# Editing a nanobody against a Chloroflexota ubiquitin-like domain-containing protein

The target was a ubiquitin-like domain-containing protein from Chloroflexota.

Target sequence, possibly a single domain of the protein: MASIKVIIYDPTGSKKTPVELPGDVPMRRLIPALVSKMGLPTNQGANPITYRLDHRSSGKRLSDDESLADAGVQEDDILSLFPEVTAG

Starting nanobody (VHH), numbered sequentially along the chain: DVQLVESGGGLVQAGGSLRVSCAASGRTSDIRAMGWFRQAPGKEREFVAAIRWSSGSTYYADSVKGRFTISRDSAKNTVYLQMNSLKPEDTAVYYCAAALLVVEGLLSRARLYDYWGQGTQVTVSS

Predicted complex (target, then binder):
Amino acid sequence: MASIKVIIYDPTGSKKTPVELPGDVPMRRLIPALVSKMGLPTNQGANPITYRLDHRSSGKRLSDDESLADAGVQEDDILSLFPEVTAG
Amino acid sequence: DVQLVESGGGLVQAGGSLRVSCAASGRTSDIRAMGWFRQAPGKEREFVAAIRWSSGSTYYADSVKGRFTISRDSAKNTVYLQMNSLKPEDTAVYYCAAALLVVEGLLSRARLYDYWGQGTQVTVSS
Repeated sequence: MASIKVIIYDPTGSKKTPVELPGDVPMRRLIPALVSKMGLPTNQGANPITYRLDHRSSGKRLSDDESLADAGVQEDDILSLFPEVTAG
Repeated sequence: DVQLVESGGGLVQAGGSLRVSCAASGRTSDIRAMGWFRQAPGKEREFVAAIRWSSGSTYYADSVKGRFTISRDSAKNTVYLQMNSLKPEDTAVYYCAAALLVVEGLLSRARLYDYWGQGTQVTVSS
């Protein structure tokens, strides 16, 4: 299985971070691992924060069951990382 | 999963050289970077060197640049640390680490690494 090199836009849109990600891991597992390694918050007070990735070239949000390969993500594609705060 | 086993540690006189090795086994095709960290008694673990698996690009802590060289043997899934001009302050347990994904700029951070070896002791006498 191959890795895919992509560029992650952080939630503020100000930081662009090259990353090398596994191509065959579903988003439900990939996103938490990426968030943890980037040191992003997983809660705002008592409220959990989860994240999603949007694939810029296709305009689609990557679903929890998709891998990057499933979504057709290519080398050097941009993925935008967005927080979602969930009321507890 | 991935298992990491360090070897090659020992006692060496100041000014001497030593080579430590780290062999990876298990799901090694998933490894994207490997690195070395060290921890002296009473100190925090610190970054020593790292290598990206695909490109072979290397990264070093300032304290070891010019003296230590990290390299890899892709066929053996093994990373090496050649340590030259050793000083007493290099005395530490050296830990091998492996990362399954890479975030640019974070190769010196322990948080990047998913798997860790048990460590090998390096002691540099004066």

All structures were computer models, and every effect on binding was predicted from them rather than measured.

## Round 1: D30I/L100A/E104I

Swapped into the starting nanobody, D30I/L100A/E104I impaired predicted binding. In CDR1, D30 had rested against target M1, whereas isoleucine found no stable partner. In CDR3, A100 only grazed the target, much as leucine had, and I104 kept both the backbone hydrogen bond and the packing with target P18. Nearby, binder R32 stopped packing against target E20, while binder S54 gained a hydrogen bond to it. No single edit could be blamed, and the starting sequence remained the working design.

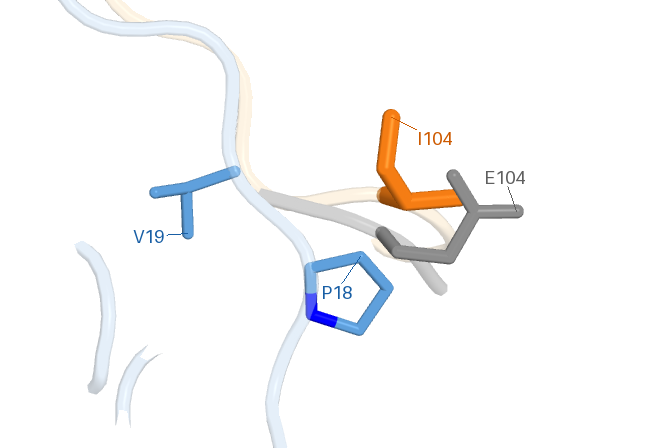
E104I beside target P18 and V19, with the old side chain in gray, the new one in orange and target residues in blue. These views use one predicted model apiece and draw its polar contacts as dashes; a bond that most other predictions lack is treated as absent in the text.

## Round 2: V103N

With V103N applied, binding was predicted to be greatly reduced. This CDR3 valine had lain against target V19, on a strand, and target M38, on a helix. The asparagine variant could not be placed reliably on the target. A plausible reason was that a polar amide gives up favorable contacts with water and gains little from such nonpolar neighbors.

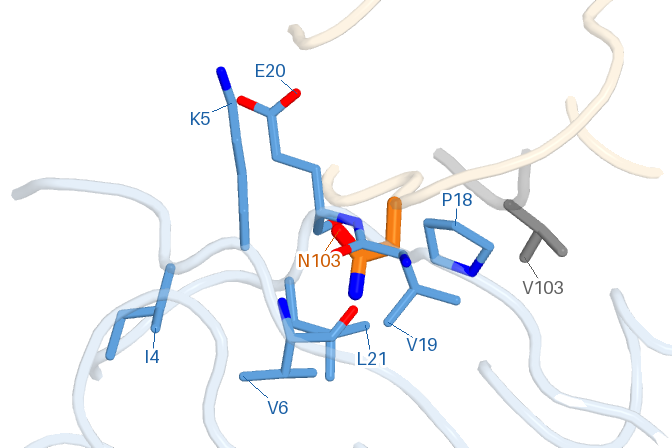
V103N laid onto the earlier design's pose, near target residues including P18, V19 and E20.

## Round 3: L112D

Against the working design, L112D won on predicted binding. The backbone of this CDR3 residue hydrogen-bonded to target K37 before and after the edit, so the benefit may have come from placing a short, negatively charged side chain near the lysine. Contacts also appeared in CDR1: binder D30 met target V25 and formed a salt bridge with target R29, and binder R32 settled against target P22. L112D was carried forward.

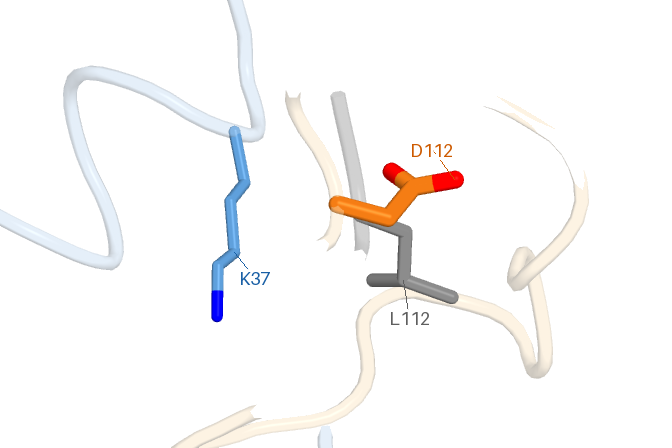
L112D beside target K37.

## Round 4: R32K

Introduced into the working design, R32K severely impaired modelled binding. The CDR1 arginine had hydrogen-bonded to target S3 and lain along target E20 and P22. Lysine touched target S3 and P22 but lost the hydrogen bond and the E20 contact, and CDR3 lost packing with target V19, L30 and M38. Positive charge alone was apparently insufficient, which suggested a role for arginine's flat, hydrogen-bonding guanidinium group.

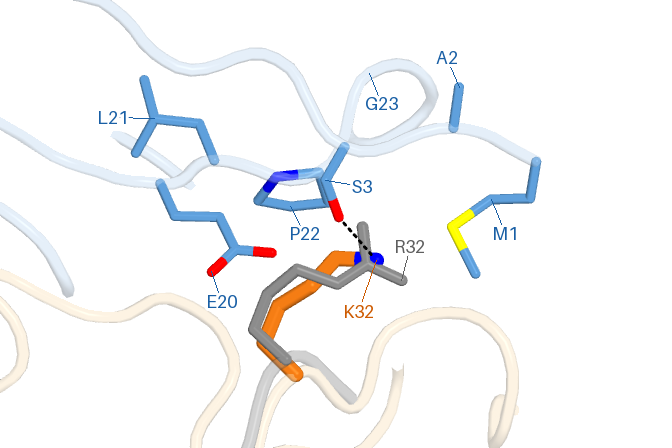
R32K among target residues including S3, E20 and P22.

## Round 5: D112M

With D112M applied, expected binding was reduced. Methionine preserved the backbone hydrogen bond to target K37 and added packing against that lysine, but it removed the negative charge. Binder D30 also lost its contacts with target V25 and R29, and binder L100 separated from target L30. The added nonpolar contact seemed a poor exchange for the charge, and D112 stayed.

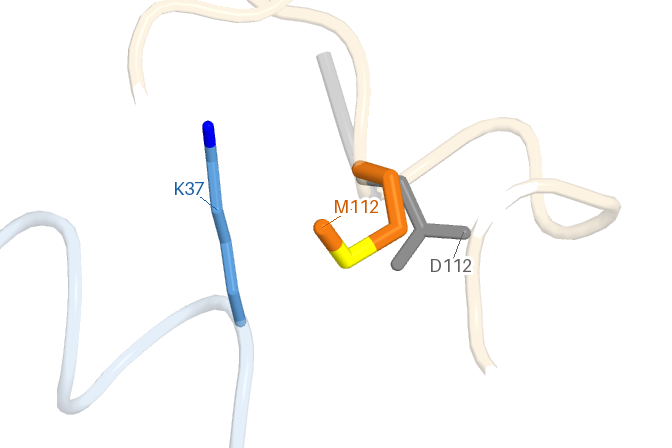
D112M next to target K37.

## Round 6: V103A

Compared with the working design, V103A lost on predicted binding. Valine had spanned target V19, K37 and M38, whereas alanine reached only K37. Its lone methyl group was probably too small to cover the hydrophobic surface between the target's strand and helix.

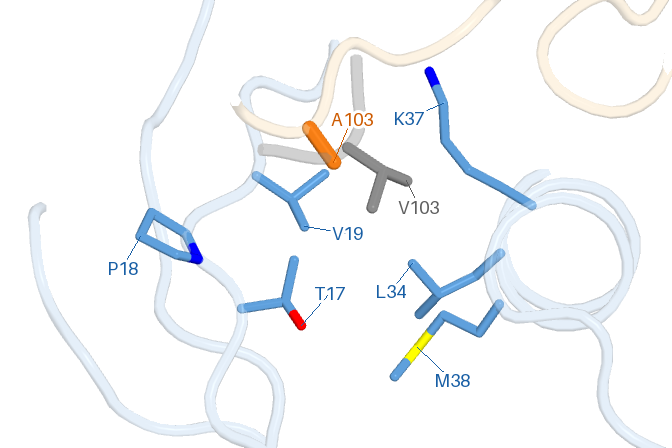
V103A with target residues including V19, K37 and M38.

## Round 7: E104P

Swapped into the working design, E104P sharply weakened predicted binding. Binder E104 had contacted target T17 and P18 and made a backbone-to-backbone hydrogen bond with P18. Proline, which has no amide hydrogen to donate, lost that bond and only brushed P18. Although CDR3 gained some packing elsewhere, binder V103 left target M38 and binder D114 lost its salt bridge with target K37. Disrupted pairing with the target strand was the likely cause.

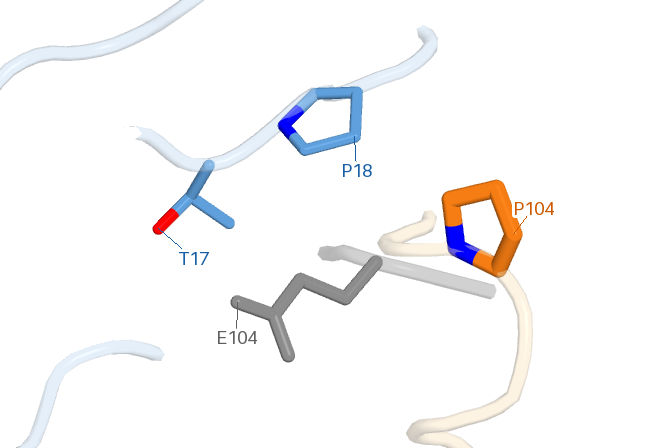
E104P beside target T17 and P18.

## Round 8: L101Y

With L101Y in place, computed binding fell steeply. This CDR3 leucine had nestled between target strand residues V19 and L21 and target helix residues A33, L34 and K37, with its backbone hydrogen-bonded to K37. The tyrosine variant yielded no dependable model of the complex. Its large, rigid ring and polar hydroxyl may have been ill suited to a hollow that accommodated leucine.

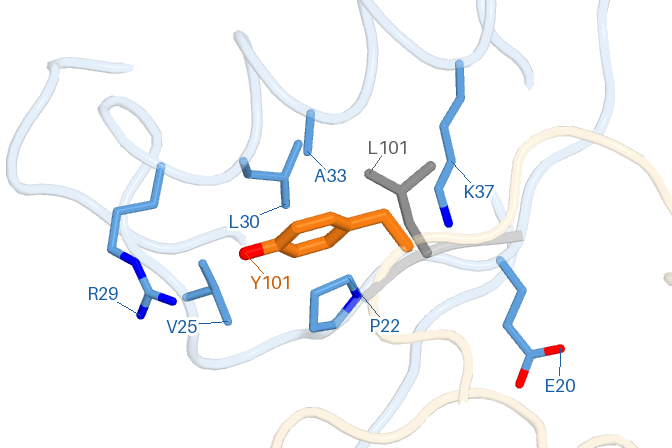
L101Y with target residues including L30, A33 and K37.

## Round 9: V103I

Against the working design, V103I came out ahead on predicted binding. Isoleucine touched target V19, K37 and M38 just as valine had, while binder E104 lost its contact with target T17. The contacts alone did not explain the gain, though an extra carbon on a similarly β-branched side chain may have filled the space more snugly. V103I joined L112D in the working design.

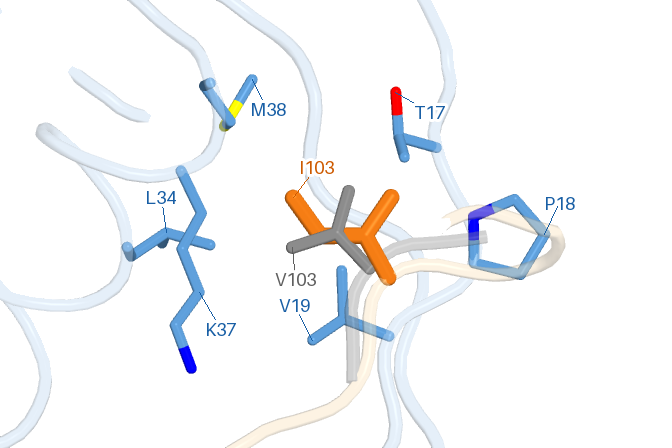
V103I among target residues including V19, K37 and M38.

## Round 10: L100V/R111Q/D112E

Introduced together, the CDR3 edits L100V/R111Q/D112E greatly impaired predicted binding. Binder L100 had leaned on target V25 and L30, which the shorter valine no longer engaged. Binder position 111 remained peripheral, and E112 retained the backbone hydrogen bond to target K37. Binder I103 also lost target M38, and binder Y115 lost its hydrogen bond to target R29. Reduced hydrophobic packing offered one explanation, but the effects of the edits could not be separated.

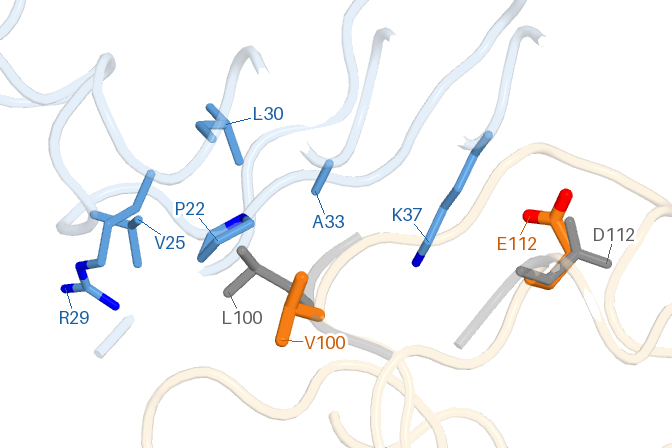
L100V and D112E with target residues including V25, L30 and K37.

## Round 11: L101M

With L101M applied, binding was expected to be much reduced. Methionine kept leucine's packing partners and also reached target L30, but the backbone hydrogen bond to target K37 disappeared. Its neighbors suffered too: binder L100 lost target V25 and L30, and binder I103 lost target M38. The longer, unbranched chain may have fitted only by displacing the surrounding loop.

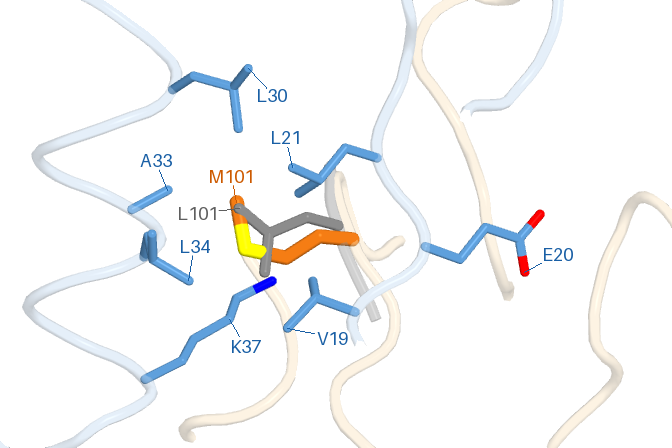
L101M among target residues including V19, L21, L30, L34 and K37.

## Round 12: S54L/I103L/D114S

Set against the working design, S54L/I103L/D114S lost heavily on predicted binding. In CDR2, S54 had hydrogen-bonded to target E20. In CDR3, I103 had covered target V19, K37 and M38, and D114 had formed a salt bridge with target K37. The edits removed a hydroxyl, moved a branch point and erased a charge all at once. The variant's position on the target was too uncertain to show which mattered most.

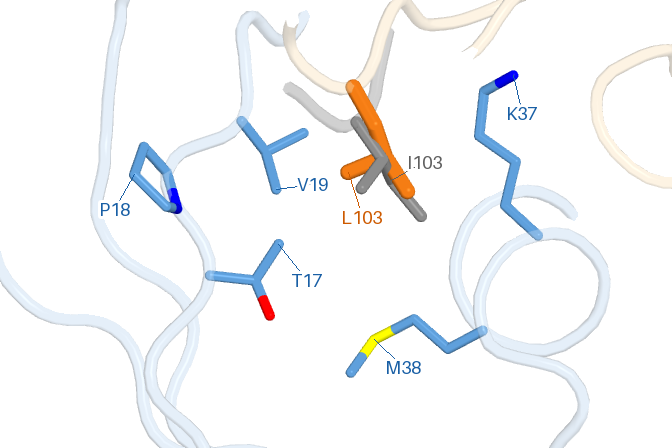
I103L with target residues including V19, K37 and M38.

## Round 13: R27K/L101I/R111I

Swapped into the working design, R27K/L101I/R111I strongly impaired computed binding. The CDR1 edit relieved a close approach of like charges between binder R27 and target R29, and binder position 111 stayed at the margin. However, I101 lacked leucine's contact with target V19 and its backbone hydrogen bond to target K37. Binder L100 lost its packing, and binder D30 its salt bridge. The resemblance to L101M cast suspicion on L101I, without isolating it.

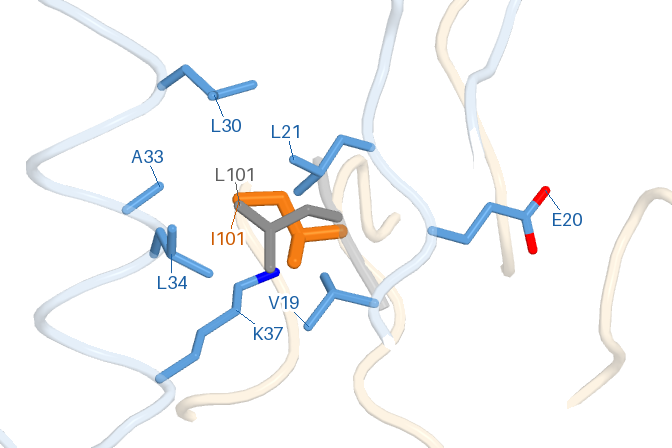
L101I among target residues including V19, L21, A33, L34 and K37.

## Round 14: L100G

With L100G applied, predicted binding dropped sharply. Leucine had rested on target V25 and L30, and the glycine variant had no trustworthy placement. Removing the side chain presumably uncovered that hydrophobic patch, and may also have made CDR3 more flexible just beside binder L101.

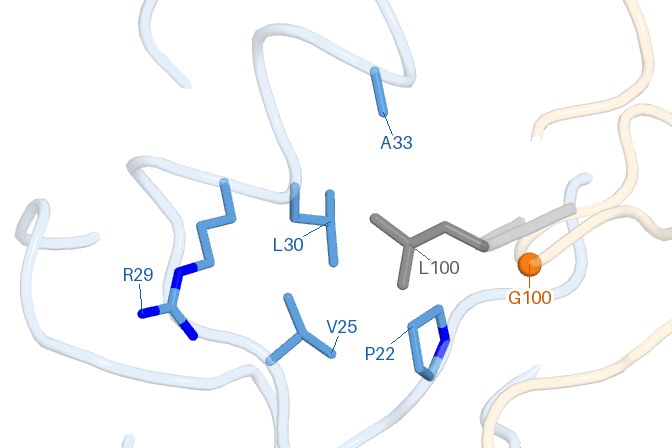
L100G near target residues including V25 and L30.

## Round 15: E104N

Against the working design, E104N fell far behind on predicted binding. Asparagine preserved both the backbone hydrogen bond and the packing with target P18, so the local contacts did not account for the result. The visible losses lay elsewhere in the loop, where binder L100 parted from target V25 and binder I103 from target M38.

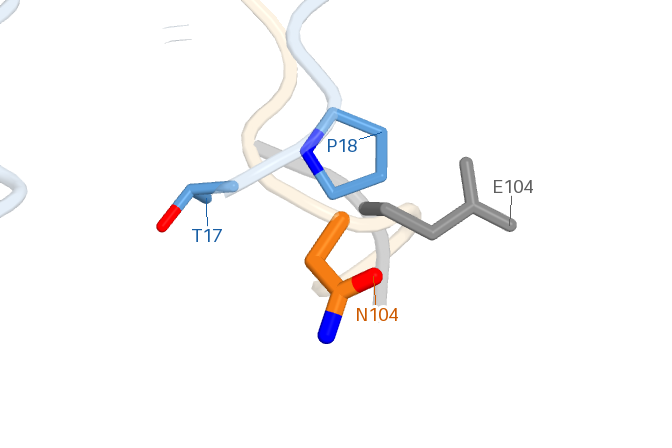
E104N next to target T17 and P18.

## Round 16: D30W

Placed in the working design, D30W greatly weakened modelled binding. Aspartate had touched target V25 and formed a salt bridge with target R29, despite lying near the similarly charged target D24. Tryptophan spread over target V25, P26 and R29 but could not pair charges. Binder R32 gained a contact with target L21, while CDR3 lost contacts with target L30 and M38. Broader packing here apparently could not offset those losses.

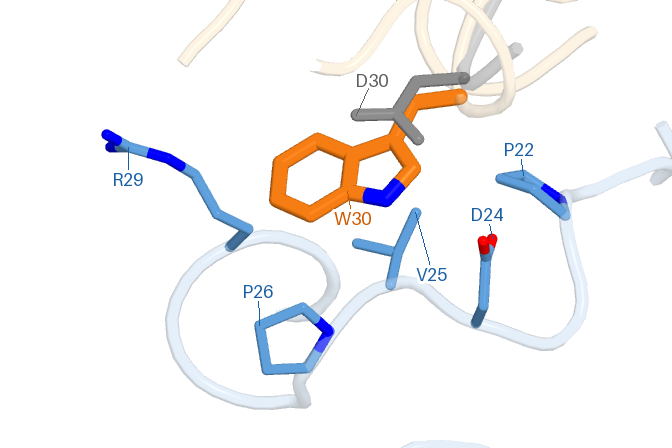
D30W with target residues including D24, V25, P26 and R29.

## Round 17: R32Y

With R32Y applied, expected binding was severely reduced. Arginine had supplied a hydrogen bond to target S3 and packing against target E20 and P22, whereas no convincing arrangement emerged for the tyrosine variant. Together with R32K, this suggested that neither a charge nor a flat group alone could replace arginine, which offers both.

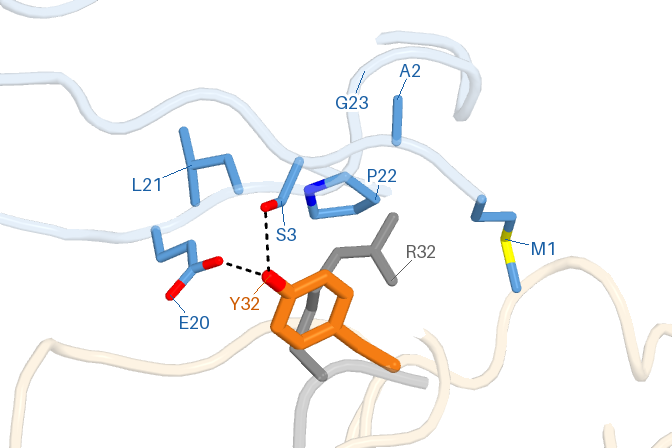
R32Y near target residues including S3, E20 and P22.

## Round 18: D30E/E104I/R111K

Compared with the working design, D30E/E104I/R111K won on predicted binding. The longer E30 kept target V25 and the salt bridge with target R29, reached target M1, and no longer sat close to the charge of target D24. Binder S29 also met target M1. I104 preserved the interactions with target P18 and picked up target V19, which binder I103 relinquished. K111 remained peripheral.

E104I had also been part of the losing combination in round 1, with different partners and on a different background, so its own contribution was uncertain. None of the edits was isolated, and all were carried forward.

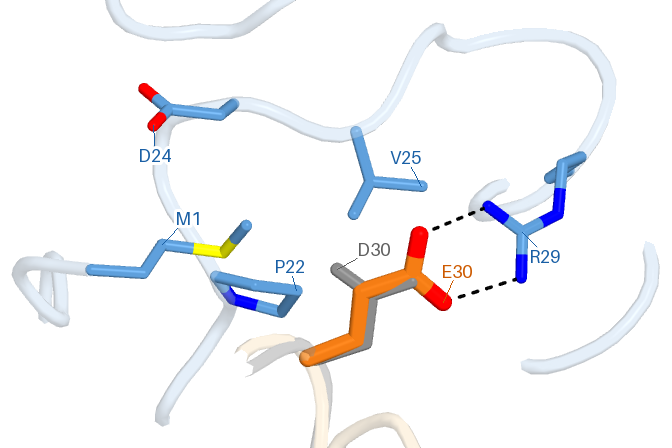
D30E among target residues including M1, D24, V25 and R29.

## Round 19: D112Q

Swapped into the working design, D112Q severely impaired predicted binding. Glutamine kept the backbone hydrogen bond to target K37, packed against the lysine and added a hydrogen bond to its backbone. Meanwhile, binder R109 lost its own bond to that backbone, binder Y115 lost its bond to target R29, and binder I103 left target T17. As with methionine, extra local contact from a neutral side chain seemed unable to replace aspartate, which was retained.

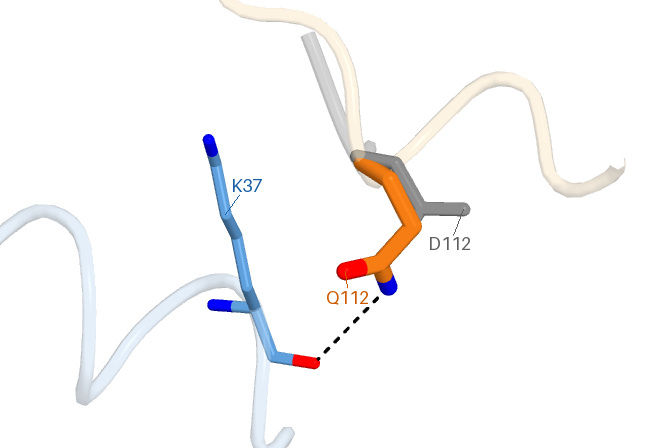
D112Q beside target K37.

## The final design and what the target favors

The best design was the one reached in round 18. It carried D30E/V103I/E104I/R111K/L112D, had a confidently modelled interface, and was predicted to bind far better than the starting nanobody.

Final sequence: DVQLVESGGGLVQAGGSLRVSCAASGRTSEIRAMGWFRQAPGKEREFVAAIRWSSGSTYYADSVKGRFTISRDSAKNTVYLQMNSLKPEDTAVYYCAAALLVIIGLLSRAKDYDYWGQGTQVTVSS

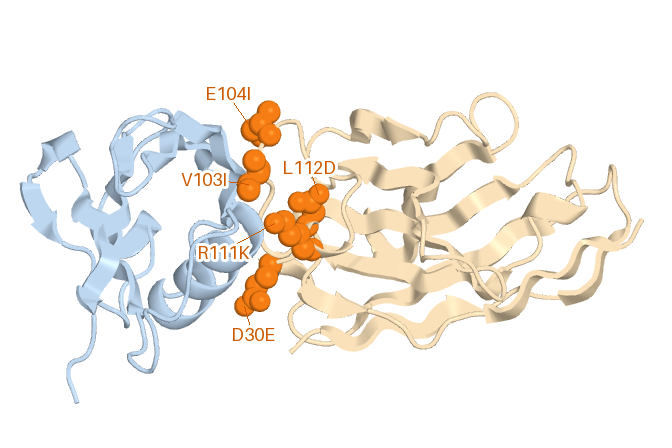
The whole final complex, with the target in pale blue, the binder in pale orange and side chains that differ from the start as orange spheres.

The predictions favored a closely fitted, aliphatic CDR3 core. Binder L100 covered target V25 and L30, binder L101 sat between the target's strand and helix, and binder I103 lay against target T17, K37 and M38. No tested replacement matched leucine at binder position 100 or 101. At 103, isoleucine surpassed valine, while smaller or polar residues fared worse. The backbones of binder V102 and I104 paired with target E20 and P18, respectively, which argued against proline in this stretch. Asparagine at 104 was also disfavored, for less obvious reasons.

Around that core, the predictions favored specific polar partners: arginine at binder position 32 for target S3, E20 and P22, an acidic residue at 30 for target R29, and aspartate at 112 beside target K37. Binder R52 and S54 also engaged target E20, binder R109 and D114 engaged target K37, and binder Y115 engaged target R29, although none of these was edited alone.

The edits to avoid, by these predictions, were those that shrank the hydrophobic core, put aromatic rings at binder positions 30, 32 or 101, or traded a well-placed charge for more packing. Extra contacts at an edited residue were a poor guide when its neighbors lost theirs.